Q: The target is a LysR substrate-binding domain-containing protein from Alphaproteobacteria, with this sequence: MTSALPFAGRLRLGVLPSIGPYLLPQVVQRLHGTLPDLRILVREENTRNLEDGLKTGRLDAIISTPEDHPNTIQKRLFNEKLWVAVATDDPLAGQAEIGPEALTGRRLLTLDRGHRLSRIVYALAAACGGVVSDDYEGTSLDSILLMAATGTGVAVLPELFARRQAIYREEVVVAPLRMVDAHRDIALLFPVGTDEEAGFAQLTEALRRAAASFGLQPLAG

The starting design is a 66-residue minibinder: SKEIINELIQKAYPLLYIAETKRGQYGPKDGSPESIENPEDAEMYKFYEELIQILEEILDILEELQ

Predicted starting complex, target first:
Amino acid sequence: MTSALPFAGRLRLGVLPSIGPYLLPQVVQRLHGTLPDLRILVREENTRNLEDGLKTGRLDAIISTPEDHPNTIQKRLFNEKLWVAVATDDPLAGQAEIGPEALTGRRLLTLDRGHRLSRIVYALAAACGGVVSDDYEGTSLDSILLMAATGTGVAVLPELFARRQAIYREEVVVAPLRMVDAHRDIALLFPVGTDEEAGFAQLTEALRRAAASFGLQPLAG
Amino acid sequence: SKEIINELIQKAYPLLYIAETKRGQYGPKDGSPESIENPEDAEMYKFYEELIQILEEILDILEELQ
């Protein structure tokens, strides 16, 4: 008897919007070579909606932050640093990296509460004496980047978006944020009790290789 | 006022972040809460689960009032 195609040939995969567009094309390409009949159906959602999709069975697995998804099997992929973007005429624009002292008294721009990114940014603001701006409720990283370009605040961005998208925008300057807690772990997460262990192992390996090709800090486990 | 509501939001989010982190520290190593062997760790896990739910409800209310 030949083994069945993993996931019965169809994987419903939820991902963060800051991860999916940049990581998944290489993963899909690699898996096409080893699992050509596997269909991967991708949904981009905020952290909260990914949790709901997993709990209700609308999603088979998600790529997200492990802290937000209790009671899951978690395959850690990489640690992602946070970066900042500022207008080109901002005093911070000349710095190769930004420390917490530079953010004291500054307005920080982030996504809505459905994203774990926003919770991290609020915690960073509290730690450095900044405040999260309520003047603009951004629904995308592109939106908060464009607002940073106006000089109204400092956008806090995940590393993958900063390095693959924001760095090419002429109206902003991006730099790494040097703060102990300015990072997040990204993992592949799926329900306890699955019997698709081999399929998830192959997906995990493809994801880890894609992350390494972008120079992201690897995690194991 | 709207300013006071925003100040409470600015404070509640860091507490939610800490609670989620603590839940992860006391949580199960194999994904099931029943696998927590230390009774004190199981109690801490449940405490932070409940705290997170309360903070989420508080934030829902505060953001609706904004």
């Amino acid at each position: 008897m030949t083994s069945a195609l993993p996931f019965a040939g169809r994987l419903r995969l939820g991902v963060l919007p800051s991860i999916g567009p940049y990581l998944l094309p290489q993963v899909v390409q690699r898996l096409h070579g080893t699992l050509p009949d596997l269909r991967i159906l991708v949904r981009e959602e905020n952290t909260r909606n990914l949790e709901d999709g997993l709990k209700t069975g609308r999603l088979d697995a998600i790529i997200s932050t492990p802290e937000d998804h209790p009671n899951t099997i978690q395959k850690r992929l990489f640690n992602e640093k946070l970066w900042v973007a500022v207008a080109t005429d901002d005093p911070l624009a000349g710095q190769a990296e930004i420390g917490p002292e530079a953010l004291t008294g500054r307005r920080l721009l982030t996504l809505d509460r459905g994203h774990r990114l926003s919770r991290i940014v609020y915690a960073l603001a509290a730690a450095c004496g900044g405040v999260v701006s309520d003047d603009y409720e951004g629904t995308s990283l592109d939106s908060i980047l464009l607002m940073a370009a106006t000089g109204t605040g400092v956008a806090v961005l995940p590393e993958l978006f900063a390095r693959r998208q924001a760095i090419y925008r002429e109206e902003v300057v991006v730099a790494p944020l040097r703060m102990v807690d300015a990072h997040r772990d990204i993992a592949l997460l799926f329900p306890v009790g699955t019997d698709e262990e081999a399929g998830f192992a192959q997906l995990t390996e493809a994801l880890r290789r894609a992350a390494a090709s972008f120079g992201l800090q690897p995690l194991a486990g | 006022s709207k300013e006071i509501i925003n100040e409470l939001i600015q404070k509640a989010y860091p507490l939610l972040y800490i609670a989620e982190t603590k839940r992860g520290q006391y949580g199960p190593k194999d994904g099931s809460p029943e696998s927590i062997e230390n009774p004190e760790d199981a109690e801490m896990y449940k405490f932070y689960e409940e705290l997170i739910q309360i903070l989420e409800e508080i934030l829902d209310i505060l953001e609706e009032l904004q």

Where does it sit?

A: Its first helix lies across a target helix bearing Arg116, Arg119 and Tyr122, and reaches the target's Glu67 and Pro70. Its second helix meets the target's Arg113 in a loop. All structures and outcomes here are computed predictions, plausible but unconfirmed by measurement.

Q: What happens with Asp30Asn and Ser32Arg, in the binder's loop?

A: The pair is predicted to be advantageous, and both edits are carried forward. Ser32 has no stable partner, whereas the longer arginine reaches the target's Val192. Position 30 only grazes the target before and after. The new packing may help, but the trial cannot separate the edits.

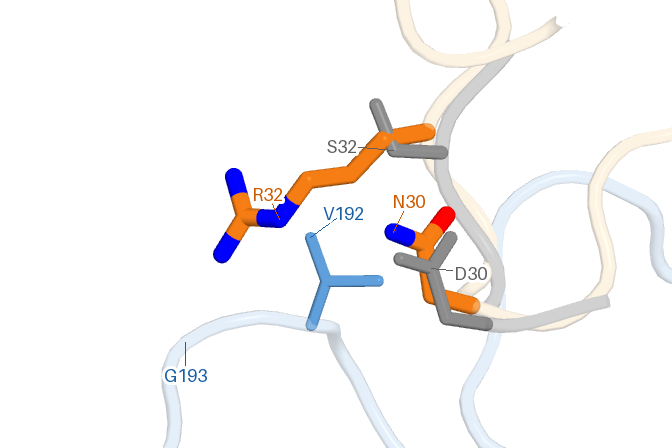
Asp30Asn and Ser32Arg are shown with target Val192 and Gly193, with old side chains gray, new ones orange and target residues blue. Each close-up shows one of several predicted models, with close polar atoms joined by dashes; some don't hold up in repeat predictions, and the text doesn't count them.

Q: What about Gln10Asn, in the first helix?

A: It is predicted to be severely damaging against the best design so far. Gln10 rests on the target's Tyr122, Val131 and Val132 and hydrogen-bonds to the Val132 backbone. Asparagine keeps only Tyr122, probably because its amide, on a chain one carbon shorter, cannot reach that backbone.

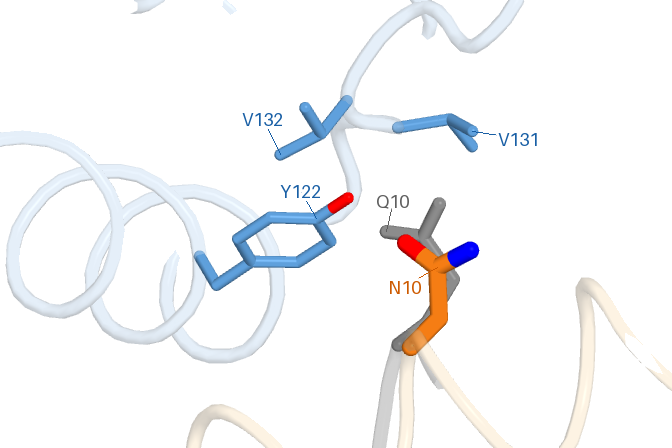
Gln10Asn is shown with target Tyr122, Val131 and Val132.

Q: And Tyr13Phe with Glu20Lys, on the same helix?

A: Together they are predicted to be severely damaging. Tyr13 normally lies against the target's Arg113, Ser118, Arg119 and Tyr122, while Glu20 forms salt bridges with its Arg116 and Arg119. The variant cannot be placed reliably, so its contacts are unknown. Lysine could repel those arginines, though losing the tyrosine hydroxyl may also matter.

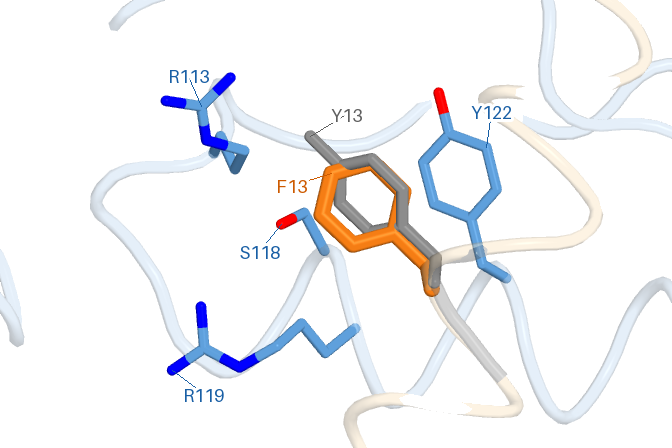
Tyr13Phe is overlaid on the earlier design's pose, with target Arg113, Ser118, Arg119 and Tyr122.

Q: How does Glu20Ile fare alone?

A: This edit is predicted to be damaging. Isoleucine touches the target's Glu67 and Asp68 but gives up the salt bridges to Arg116 and Arg119, and the binder's Glu56 also loses its bridges. Removing an acid from beside the target's Asp68 apparently does not compensate, even with new contacts elsewhere.

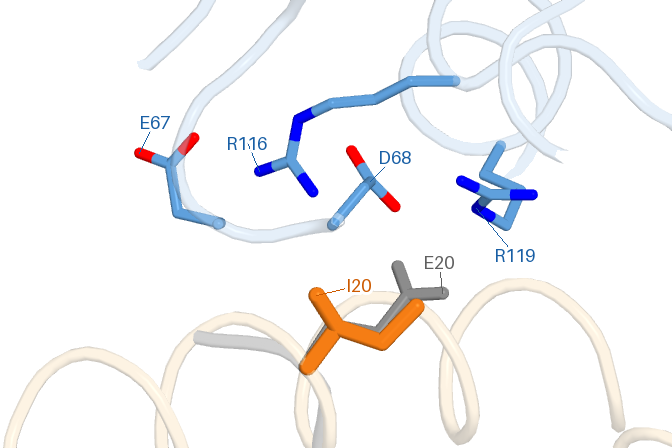
Glu20Ile is shown with target Glu67, Asp68, Arg116 and Arg119.

Q: What if Gln10Asn comes with Ile52Val, in the second helix?

A: The combination is predicted to be severely damaging. Asn10 again lacks the backbone hydrogen bond and now only brushes the target's Tyr122, while the binder's Asn6, Ile9 and Tyr13 lose packing. Neither side chain at position 52 engages the target, and Gln10Asn alone could explain the result.

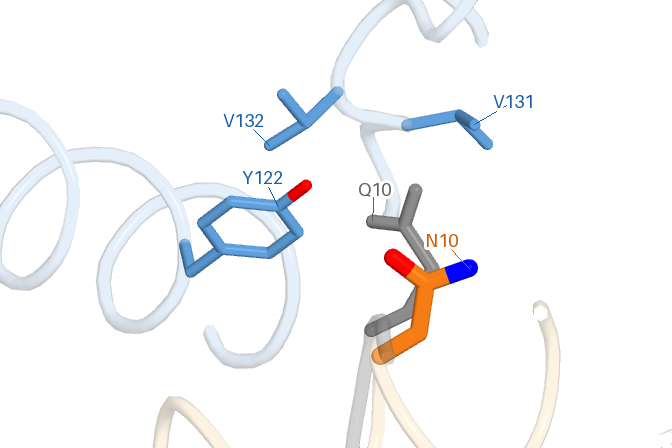
Gln10Asn appears beside target Tyr122, Val131 and Val132.

Q: What does Glu63Met do, late in the second helix?

A: It is predicted to be damaging. Methionine still leans on the target's Arg113 but cannot form glutamate's salt bridge. The binder's Glu56 also trades the target's Arg48 and Arg113 for Arg119. Charge pairing around Arg113 seems to outweigh having an acid near the target's Glu137.

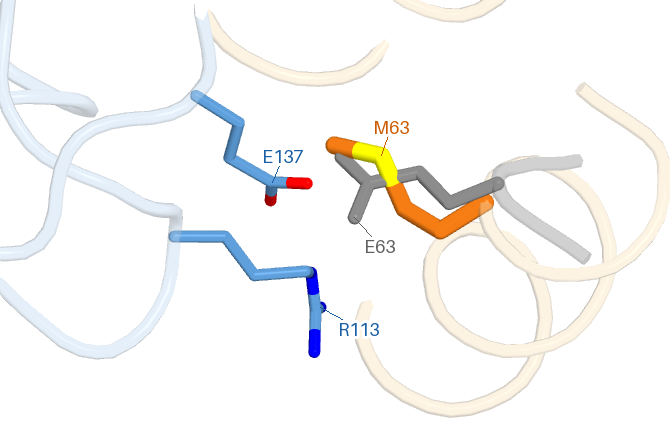
Glu63Met is shown with target Arg113 and Glu137.

Q: And Asn6Phe, early in the first helix?

A: That edit is predicted to be advantageous and joins the best design so far. Asparagine touches only the target's Asp134, while phenylalanine also covers Val131, plausibly burying more nonpolar surface. Elsewhere, the binder's Gln66 gains a hydrogen bond to target Asp134, and its Gln10 loses packing against target Val132.

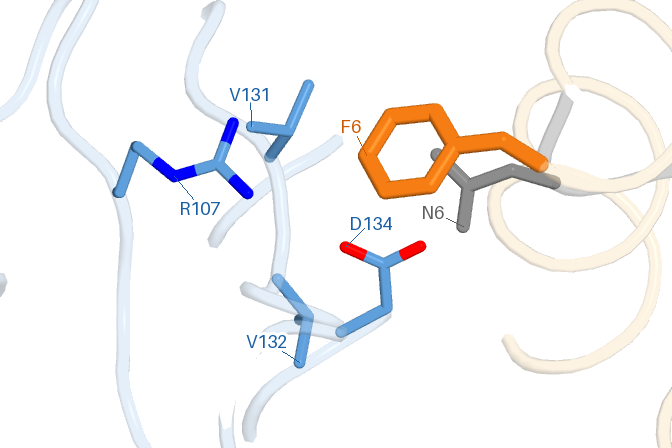
Asn6Phe is shown with target Arg107, Val131, Val132 and Asp134.

Q: What comes of Glu20Asp with Glu63Asp, one in each helix?

A: Shortening both acids is predicted to be severely damaging. Their salt bridges survive, but the binder's position 20 and Tyr17 stop packing against the target's Arg119, and the binder's Tyr45 loses its hydrogen bond to target Asn71. Reach may matter as well as charge, although neither edit is isolated.

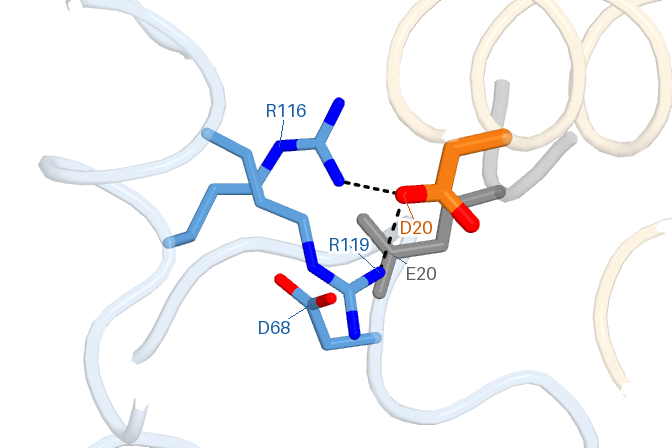
Glu20Asp is shown with target Asp68, Arg116 and Arg119.

Q: How about Arg23Leu in the first helix, with Pro33Asp in the loop?

A: This pair is predicted to be severely damaging. Arg23 hydrogen-bonds to the backbone of the target's Glu67 and lies against its Pro70, while Pro33 rests on target Asn71. Neither replacement holds a contact, which probably loosens this end of the interface.

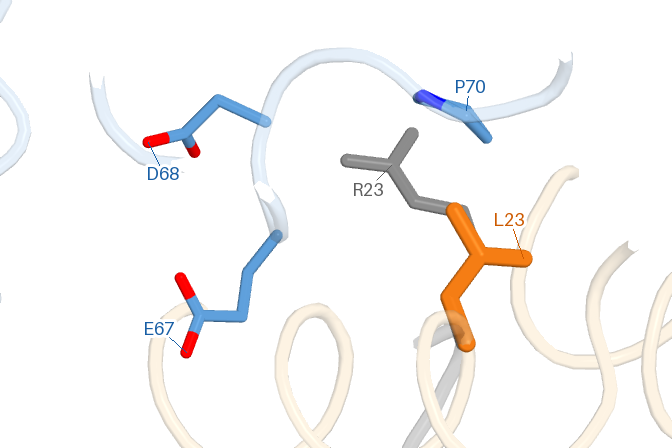
Arg23Leu is shown with target Glu67, Asp68 and Pro70.

Q: What does Glu20Asn do?

A: On its own, it is predicted to be severely damaging. The short, neutral amide hydrogen-bonds to the target's Arg119, but the salt bridges and packing go, as does the bond from binder Tyr45 to target Asn71. Polarity alone seems a poor substitute for charge beside these arginines.

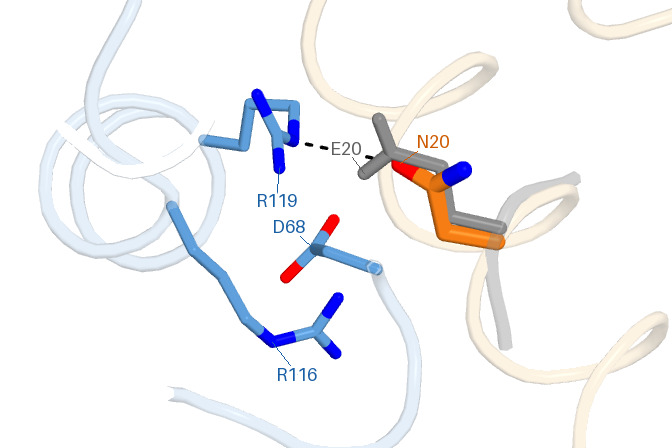
Glu20Asn is shown with target Asp68, Arg116 and Arg119.

Q: And Gly24Tyr, further along the first helix?

A: It is predicted to be advantageous, and it is kept. Glycine makes no lasting contact, whereas tyrosine settles against the target's Pro66 and Glu67. The ring likely extends the interface, and replacing flexible glycine may also steady the helix.

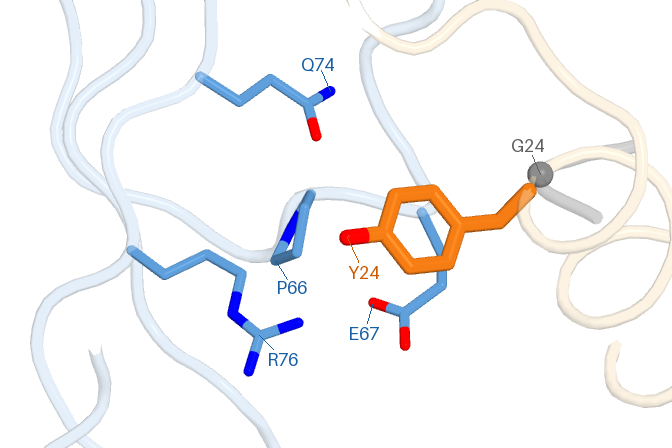
Gly24Tyr is shown with target Pro66, Glu67, Gln74 and Arg76.

Q: What about Pro14Arg with Glu20Asp, both in that helix?

A: These edits are predicted to be severely damaging. Proline fits against the target's Tyr122, Ala123 and Ala126, but arginine merely skims Ala126. Asp20 retains glutamate's contacts this time. That suggests a long, charged residue suits the nonpolar patch poorly, though Glu20Asp may contribute.

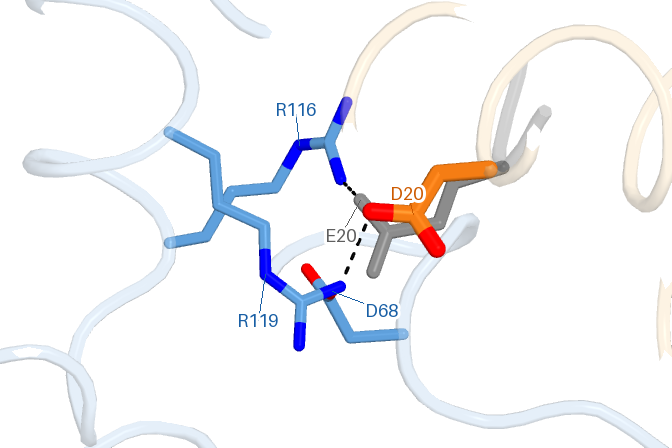
Glu20Asp appears beside target Asp68, Arg116 and Arg119.

Q: How does Arg32Ile fare in the loop?

A: It is predicted to be tolerated, with essentially no change, so Arg32 stays. Contact with the target's Val192 disappears, as do contacts with its Asn71 and Ala126. Meanwhile, the binder's Asn30 and Gly31 gain hydrogen bonds to the target backbone at Gln74 and Thr72, perhaps balancing the losses.

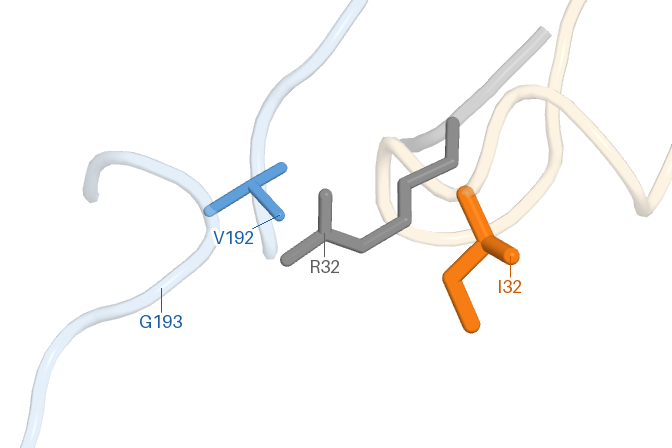
Arg32Ile is shown with target Val192 and Gly193.

Q: And Arg23Pro with Tyr24Gln, in the first helix?

A: The pair is predicted to be severely damaging. Pro23 loses arginine's hold on the target's Glu67 and Pro70, and Gln24 keeps target Glu67 but not Pro66. Proline may also distort the helix, but each edit's share is unclear.

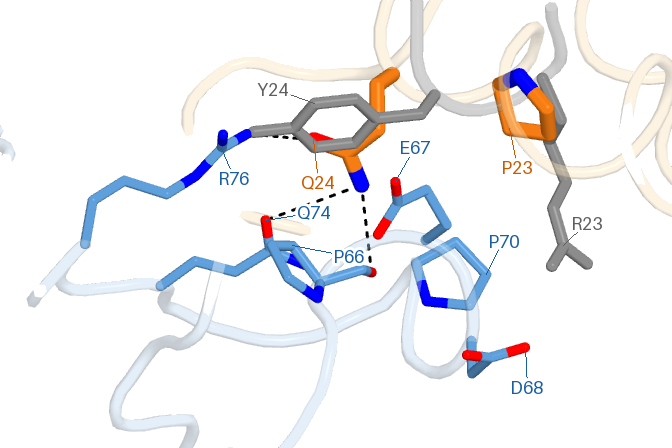
Tyr24Gln and Arg23Pro are shown with target Pro66, Glu67, Asp68, Pro70, Gln74 and Arg76.

Q: What about Ile9Lys in the first helix, with Gln66Arg at the binder's C-terminus?

A: Together they are predicted to be advantageous, and both are kept. Position 9 exchanges packing on the target's Tyr122 for salt bridges with its Asp134 and Glu137. Position 66, which only grazes Asp134 beforehand, now pairs with Glu137. Matching this acidic patch plausibly outweighs losses that include the bridge from binder Glu63 to target Arg113, though neither edit can take the credit alone.

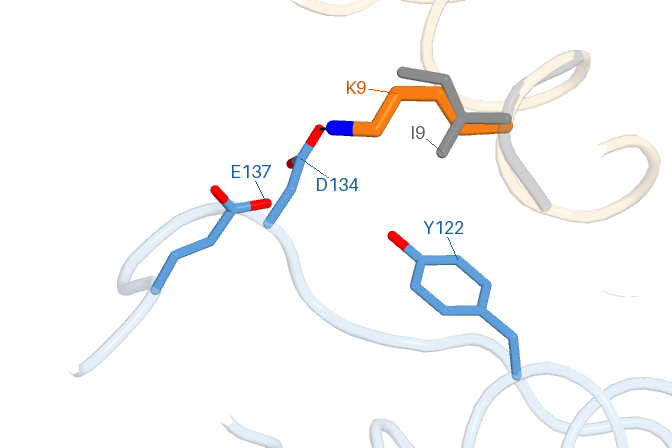
Ile9Lys is shown with target Tyr122, Asp134 and Glu137.

Q: Which design is best overall?

A: The one carrying Asn6Phe, Ile9Lys, Gly24Tyr, Asp30Asn, Ser32Arg and Gln66Arg. It is predicted to be far better than the start, with a confidently modelled interface: SKEIIFELKQKAYPLLYIAETKRYQYGPKNGRPESIENPEDAEMYKFYEELIQILEEILDILEELR

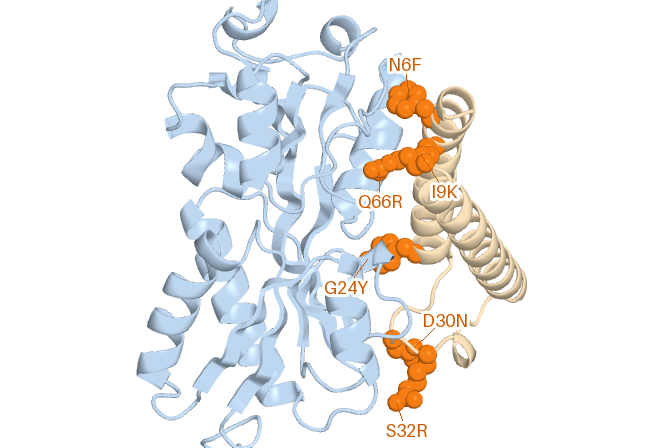
The final complex is shown with the target pale blue, the binder pale orange and side chains that differ from the start as orange spheres.

Q: So what does this target want from a binder?

A: The predictions favor charges matched to each patch. Binder Glu20 faces target Arg116 and Arg119, acids at binder positions 56, 60 and 63 surround target Arg113, and binder Lys9 and Arg66 meet the target's Asp134 and Glu137 patch.

They also favor side chains long enough to hydrogen-bond to the target backbone, as the binder's Gln10 and Arg23 do. Its Tyr13, Pro14 and Tyr17 supply central packing, aromatic rings at positions 6 and 24 extend it, and position 32 allows some latitude.

They argue against shortening the binder's Gln10 or neutralizing its Glu20 or Glu63. Less certainly, since the edits come in pairs, they disfavor lysine or aspartate at position 20, arginine at 14, and leucine or proline at 23.